Engineer: This site sets small nonpolar side chains on a helix among charged loops, so a binder has to cover a greasy surface without stranding charges away from water. The target is a fungal-type protein kinase domain-containing protein from Aspergillus, and the binder is a helical minibinder of 64 residues.

Target: MSLIADDICLTRLWENAQKPGDERAVVRLWGHLLIKHLFPGKDWVVFYKPPPEDCPRQRLDITIEHYNIRDDSVDVDVDVDRMAFCVYEPVAVDPSLQYLDGLTRHAFAVCMAYLLGHPNLSKVYAFTAFGTKFRVWSYSREDEFLVPLFGSVDGSDSRDYVNIHSPEASRINGVVQLMKNECGTHD

Starting binder: MSRYAAEYFRNLTPEQLKQLIKRLRKLLKRIKSRKNPDEYYIEWLEELIEFVIEVLEEKEEEEE

In silico complex, binder last:
């Protein structure tokens, strides 16, 4: 049973994302999946980071933050306590080994910078994706590189990527639940 | 490589960038000391360190 097989809307979006050259279809699919299915709660904020002016449309970065609202009695303490990045290429159909390595290293650099800027976080997660395929990584301050939640440590092997319309994609639910439990289980 | 990550580093303070450079240099030293060091990773780390230093210098100029 694939992640999206029981959802007509996601299945239609996935079918449209199979059309060559339609990057908007891929963006719609990932946006709907992330916002409505994986991280739907009010305390989850999903937003797109625009590409730099000198590098338009090479990669799209999506940031997924959980806002911790702790005490409303005096000052509301609203901090980011969970972060995931989804770094994807909407039109890459058959990416080169060098492209996937670059995608993975971009995710690594972003994770490092984010953790350093948020000293109260100990770990972040990264989704790397091309088209409708993805991998999931974690990164903690003591890690030397991204740690894969599945597949090999090799960031450049497209065979380790999972299509969201495949039986293996259901493992993403376990990853998302892990992320949500870490936010909710402070103790 | 590092150009598309630039905004993430530019959001860091000079002190945070100095901390990042220190961590990256420590990591680079650890990778280089291994029996079969990953030459590609070494080169990538060296390029990343140079980029972060450039961001730091740019921010320190802006403080003037």
């Amino acid at each position: 049973m694939s992640l999206i097989a029981d959802d007509i809307c996601l299945t239609r979006l996935w079918e449209n994302a199979q059309k060559p050259g339609d990057e908007r279809a891929v963006v719609r699919l990932w946006g709907h999946l992330l916002i409505k299915h994986l991280f739907p709660g009010k305390d989850w904020v999903v937003f797109y980071k625009p590409p730099p002016e000198d590098c338009p449309r090479q990669r799209l970065d999506i940031t997924i933050e959980h806002y911790n609202i702790r005490d409303d009695s005096v000052d509301v303490d609203v901090d980011v306590d969970r972060m995931a990045f989804c770094v994807y290429e909407p039109v890459a159909v058959d990416p080169s080994l060098q492209y996937l390595d670059g995608l993975t290293r971009h995710a690594f650099a972003v994770c490092m910078a984010y953790l350093l800027g948020h000293p109260n976080l100990s770990k972040v997660y990264a989704f790397t994706a091309f088209g409708t395929k993805f991998r999931v990584w974690s990164y903690s301050r003591e890690d030397e590189f991204l740690v894969p939640l599945f597949g090999s440590v090799d960031g450049s092997d497209s065979r380790d990527y999972v299509n969201i319309h495949s039986p293996e994609a259901s493992r993403i639910n376990g990853v998302v639940q892990l992320m949500k439990n870490e936010c909710g289980t402070h103790d | 490589m590092s150009r598309y990550a630039a905004e993430y580093f530019r959001n860091l303070t000079p002190e945070q960038l100095k901390q990042l450079i220190k961590r990256l240099r420590k990591l680079l030293k650890r990778i280089k000391s291994r029996k079969n060091p990953d030459e590609y990773y070494i080169e990538w780390l060296e390029e990343l360190i140079e980029f972060v230093i450039e961001v730091l210098e740019e921010k320190e100029e802006e403080e003037e």

Analyst: All structures and binding effects here are computed, not measured. Initially, binder helix 1 lies against target K49, D61 and H106, helix 2 runs from target L116 to E144, and helix 3 meets target R105 and F108.

Engineer: The first step is E7Q/Y8V, in helix 1. What happens?

Analyst: The pair is predicted to be tolerated, with no gain, so the start remains the working design. Binder E7 loses its salt bridge to target K49. Valine cannot keep tyrosine's hydrogen bond to target D61 and rests on V110, A113 and Y114. The binder shifts and its S2 bonds to target D61, which may compensate.

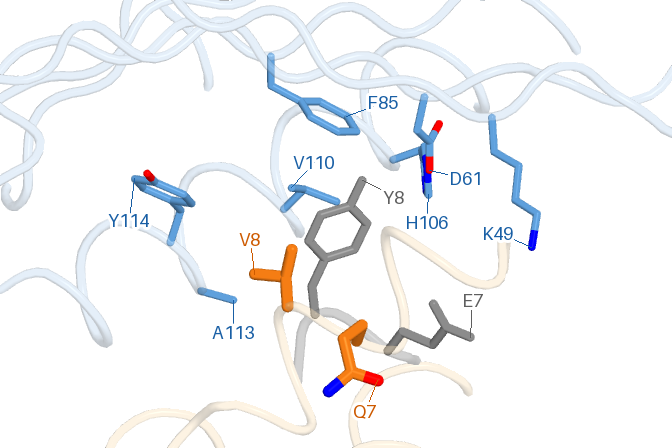
E7Q/Y8V near target K49, D61 and V110, with old side chains gray, new ones orange and target residues blue. Dashes in these pictures mark polar contacts in a single prediction; a bond that most other predictions lack is treated as absent in the text.

Engineer: What about R23Y/L27I, in helix 2?

Analyst: Expected affinity is about the same, and neither edit is kept. Tyrosine preserves arginine's hydrogen bond to target Y139 and bonds to the backbone of D143 in place of R141. Isoleucine leans on target E144 as leucine does, so both seem to fill the old roles.

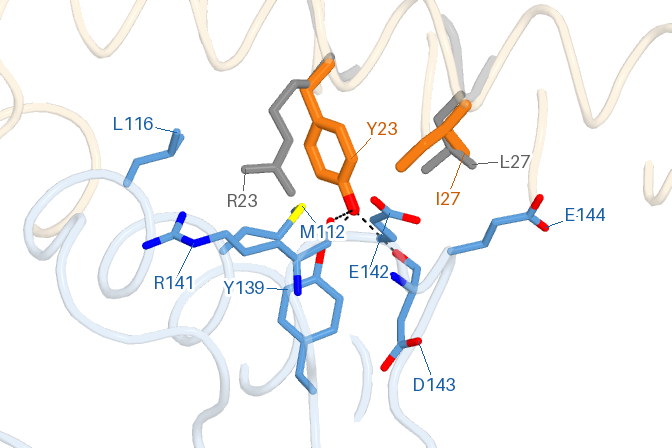
R23Y/L27I beside target Y139, R141, D143 and E144.

Engineer: And F9V/L27S, in helices 1 and 2?

Analyst: That is predicted to be severely damaging. In the working design, F9 covers target A109 and A113, while binder L27 meets target E144. Valine may be too short to reach those alanines, but the variant cannot be placed reliably, so its contacts are unknown.

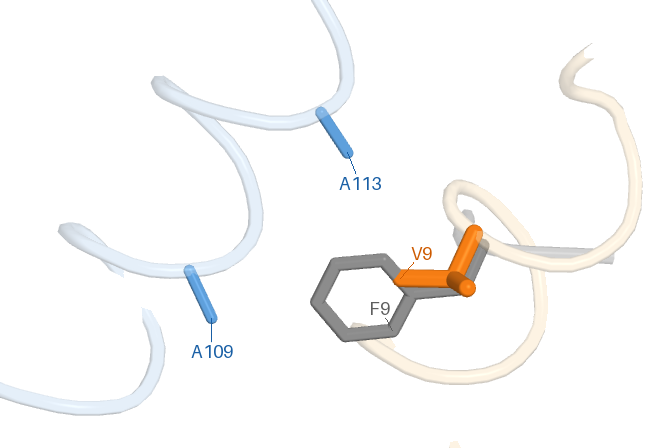
F9V with target A109 and A113.

Engineer: How does Q16S/L20R fare, in helix 2?

Analyst: It is expected to reduce affinity sharply. Both original side chains rest against target L116. Putting arginine's charge beside that leucine is a plausible cost, though there is no dependable pose to confirm it or to clear the serine.

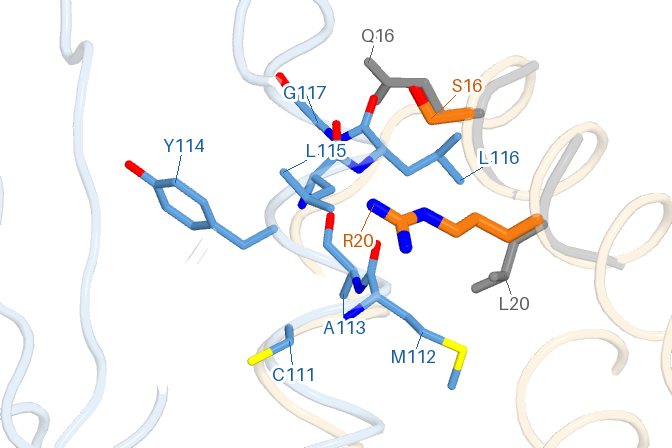
Q16S/L20R laid onto the earlier design's pose, near target M112 and L116.

Engineer: Next is A5N/R34Y, in helix 1 and the loop after helix 2.

Analyst: This step is predicted to be damaging. Binder R34's salt bridge to target E144 becomes a hydrogen bond from neutral tyrosine. Asparagine, like alanine, only grazes target H106, and binder F9 slips off target A109. Either lost charge pairing or looser packing could be responsible.

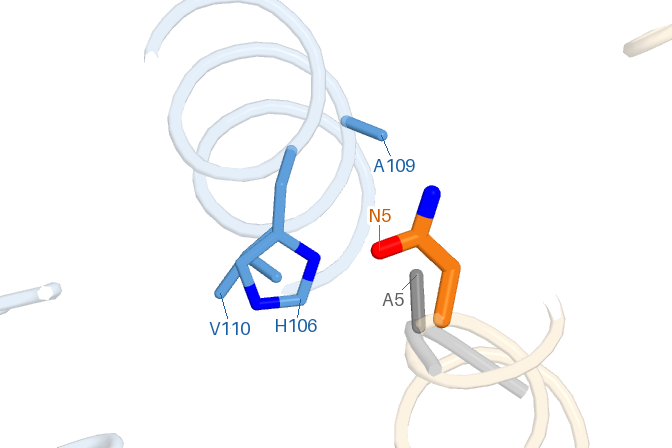
A5N beside target H106, A109 and V110.

Engineer: What do the predictions say of Q16F/R23W, in helix 2?

Analyst: They point to reduced affinity. The original glutamine touches target L116, and the arginine hydrogen-bonds to target Y139 and the R141 backbone. Bulky rings may fit poorly here, although tyrosine is accepted at binder position 23. With no trustworthy pose, the cause stays open.

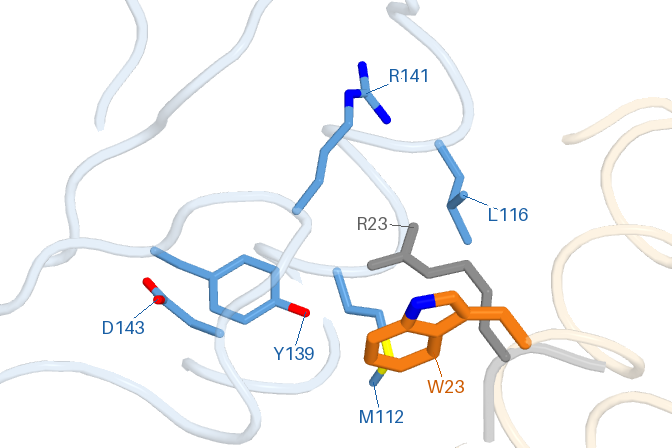
R23W near target Y139, R141 and D143.

Engineer: And Y4E/A5V, neighbors in helix 1?

Analyst: They are predicted to be tolerated, and the working design stands. Glutamate largely gives up tyrosine's packing against target R59 and H106, while valine reaches H106 better than alanine does. The loss and gain may cancel.

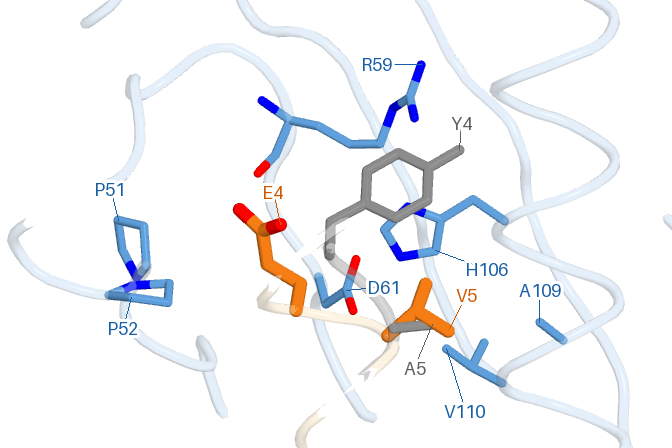
Y4E/A5V with target R59, D61 and H106.

Engineer: What follows from Y4Q/W44E, in helices 1 and 3?

Analyst: The pair is expected to reduce affinity. Glutamine stays against target R59 and bonds to its backbone. Glutamate, however, abandons tryptophan's packing on target R105 and F108 without forming a salt bridge, and binder Y41 also leaves target F108. Uncovering that ring seems the likelier cost.

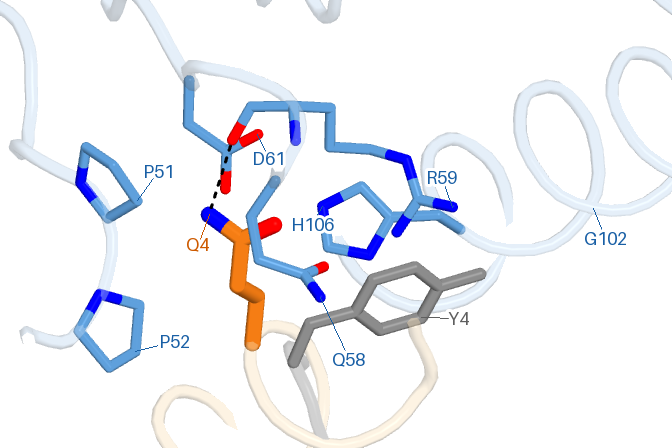
Y4Q near target P52, R59 and H106.

Engineer: How about Q19W/W44Y, in helices 2 and 3?

Analyst: Predicted affinity hardly moves, so we still work from the start. Binder W19 settles on target L116, which glutamine only brushes. Binder Y44 keeps a ring against target R105 and F108 and bonds to the R105 backbone. Lost packing elsewhere, including binder Y41 on target F108, may offset these additions.

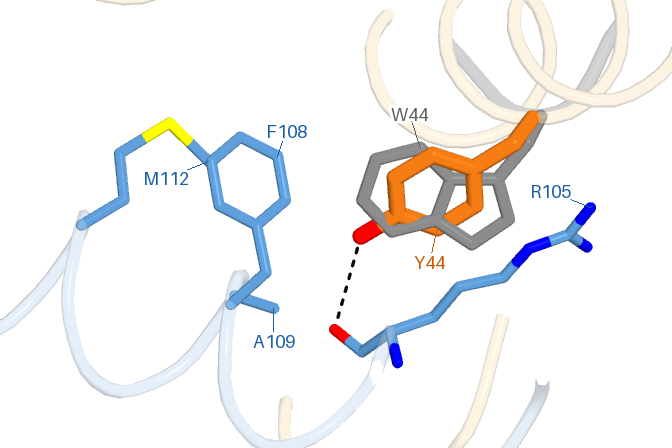
W44Y beside target R105 and F108.

Engineer: And R23N/L24Y, in helix 2?

Analyst: This is predicted to be highly damaging. Asparagine may be too short for arginine's bonds to target Y139 and R141, and tyrosine may crowd the spot where leucine meets target M112. Both ideas rest on the old contacts, since the variant's placement is uncertain.

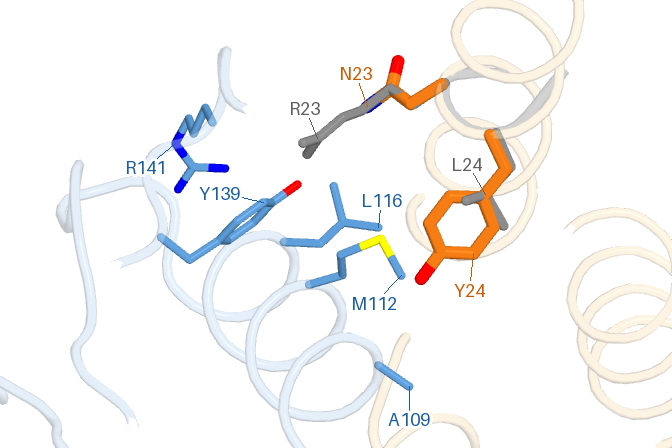
R23N/L24Y laid onto the earlier design's pose, near target M112, Y139 and R141.

Engineer: What about A5P/L27R, in helices 1 and 2?

Analyst: These edits are expected to reduce affinity. The original alanine skims target H106 and A109, and the leucine lies against target E144. Proline may disturb helix 1, as it lacks a backbone hydrogen-bond donor. No reliable pose shows whether arginine finds the target's glutamate.

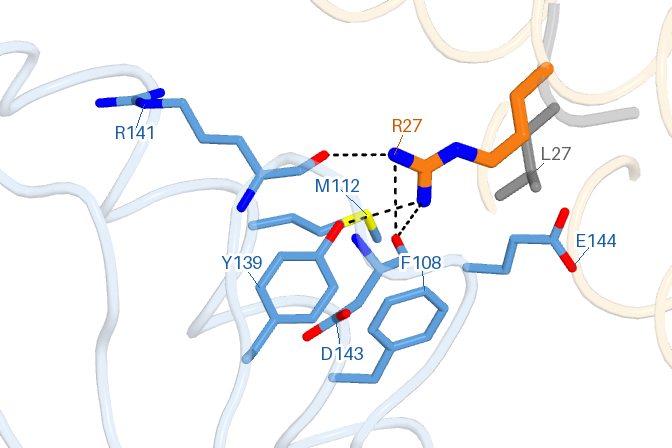
L27R near target R141, D143 and E144.

Engineer: Next is W44F/L48F, in helix 3.

Analyst: This is predicted to be advantageous and becomes the working design. Binder F44 retains tryptophan's packing on target R105 and F108. Where leucine scarcely reaches target M112, binder F48 covers target F108, A109 and M112. Fuller burial of this nonpolar patch probably helps, though neither edit is tested alone.

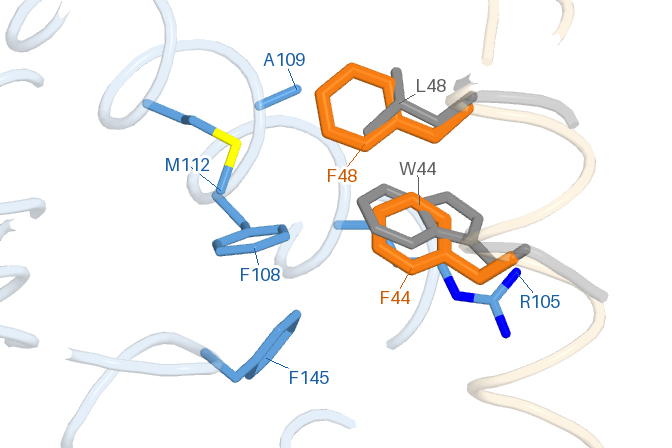
W44F/L48F with target R105, F108, A109 and M112.

Engineer: On that background, what does Y4Q/F9Y do in helix 1?

Analyst: It is expected to enhance affinity, and both edits carry forward. Binder Y9 keeps a ring over target A109 and A113, and its hydroxyl allows hydrogen bonds to their backbone. Binder Q4 packs less widely than tyrosine but bonds to target D61 and the R59 backbone. Binder E47 also gains a salt bridge to target R105, so the benefit may be shared.

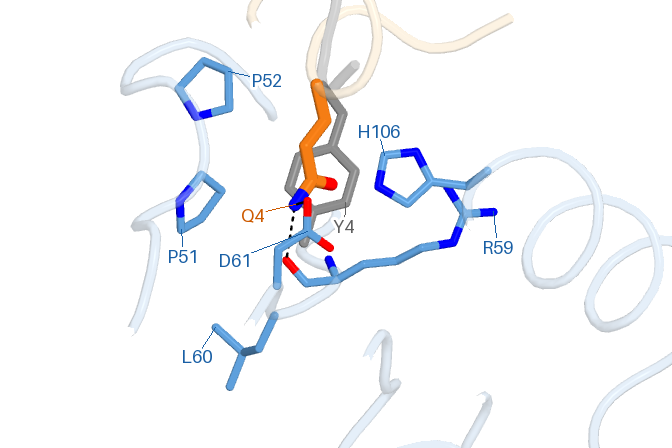
Y4Q among target P52, R59, D61 and H106.

Engineer: And L12I/R30L, in the loop after helix 1 and in helix 2?

Analyst: The step is predicted to be damaging. Isoleucine keeps leucine's contact with target L116 but loses A113. Binder L30 cannot replace arginine's salt bridge to target E144, and binder Y40 separates from target D101. Both shape and charge may contribute.

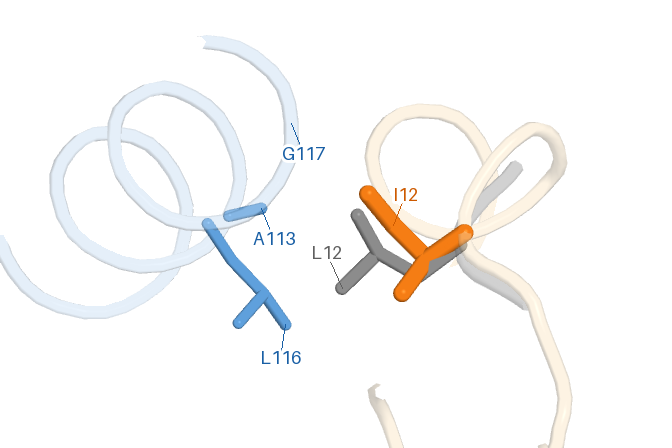
L12I beside target A113, L116 and G117.

Engineer: How does E7K/R23I fare, in helices 1 and 2?

Analyst: It is expected to reduce affinity greatly. Lysine bonds to the target's P50 backbone but replaces the salt bridge to K49 with a like charge. Isoleucine forfeits the hydrogen bonds to target Y139 and R141. Since the pair containing E7Q is tolerated, repulsion or those missing bonds may matter more than the bridge itself.

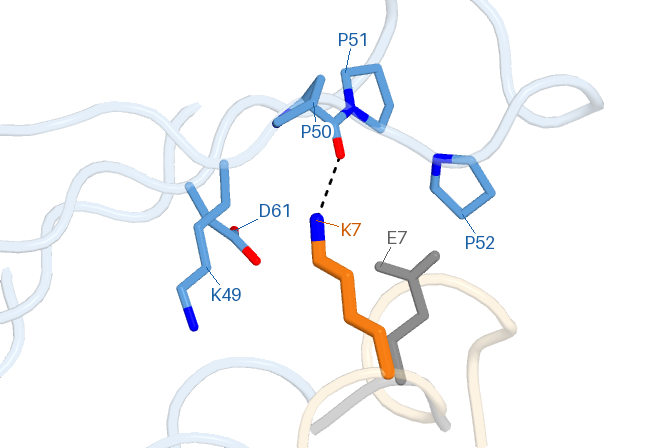
E7K near target K49 and P50.

Engineer: What about A5V/Y40S, in helices 1 and 3?

Analyst: The pair is predicted to be advantageous and joins the working design. Valine rests on target H106, which alanine hardly reaches. Serine keeps a hydrogen bond to target R105 but drops tyrosine's contact with D101. Other polar contacts disappear too, including binder E47's salt bridge, so the contacts explain the gain only partly.

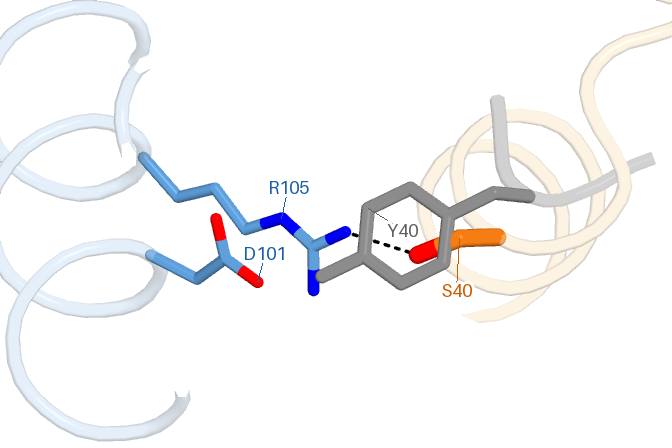
Y40S with target D101 and R105.

Engineer: And L27N/R30K, in helix 2?

Analyst: That is predicted to be tolerated, without improvement, and is not kept. Asparagine loses leucine's contact with target E144, while lysine preserves arginine's salt bridge to it. This suggests that the charge matters more here than the leucine's packing.

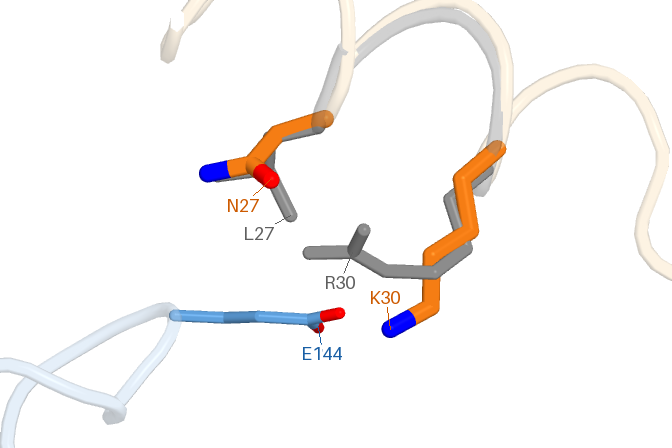
L27N/R30K beside target E144.

Engineer: Which design comes out best overall?

Analyst: The one carrying Y4Q/A5V/F9Y/Y40S/W44F/L48F. It is predicted to bind far better than the start, and its interface is modelled with confidence.

Final binder: MSRQVAEYYRNLTPEQLKQLIKRLRKLLKRIKSRKNPDESYIEFLEEFIEFVIEVLEEKEEEEE

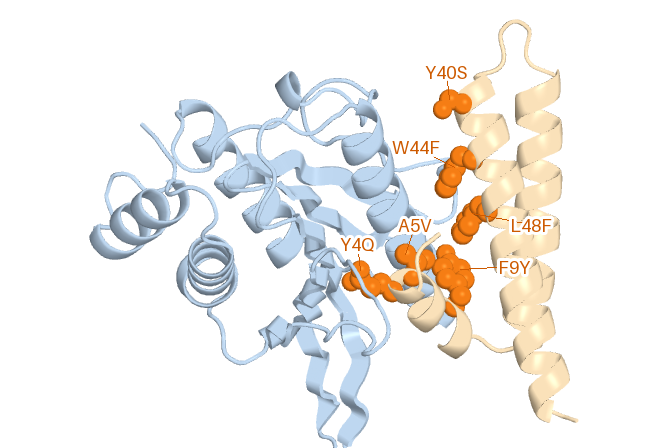
The whole final complex, with the target pale blue, the binder pale orange and side chains that differ from the start as orange spheres.

Engineer: So what does this target want from a binder?

Analyst: The predictions favor aromatic and aliphatic cover along the target helix. Binder F44 and F48 sit around target F108, binder Y9 lies over target A109 and A113, and binder L12 and L20 meet target L116. The favored design also has binder Q4 and V5 against target H106, and a small polar binder S40 by target R105.

Toward the edge, they favor a positive charge at binder positions 30 and 34, facing target E144. Binder position 23 suits a long hydrogen-bonding side chain, arginine or tyrosine, that reaches target Y139. Binder positions 4, 7, 8 and 27 accept some variation.

Because every edit comes paired, single-position preferences are inferences. With that caution, the predictions argue against charge at binder positions 20 and 44, lysine at 7, proline at 5, a small side chain at 9, a bulky one at 24, and giving up the polar contacts at 23, 30 or 34.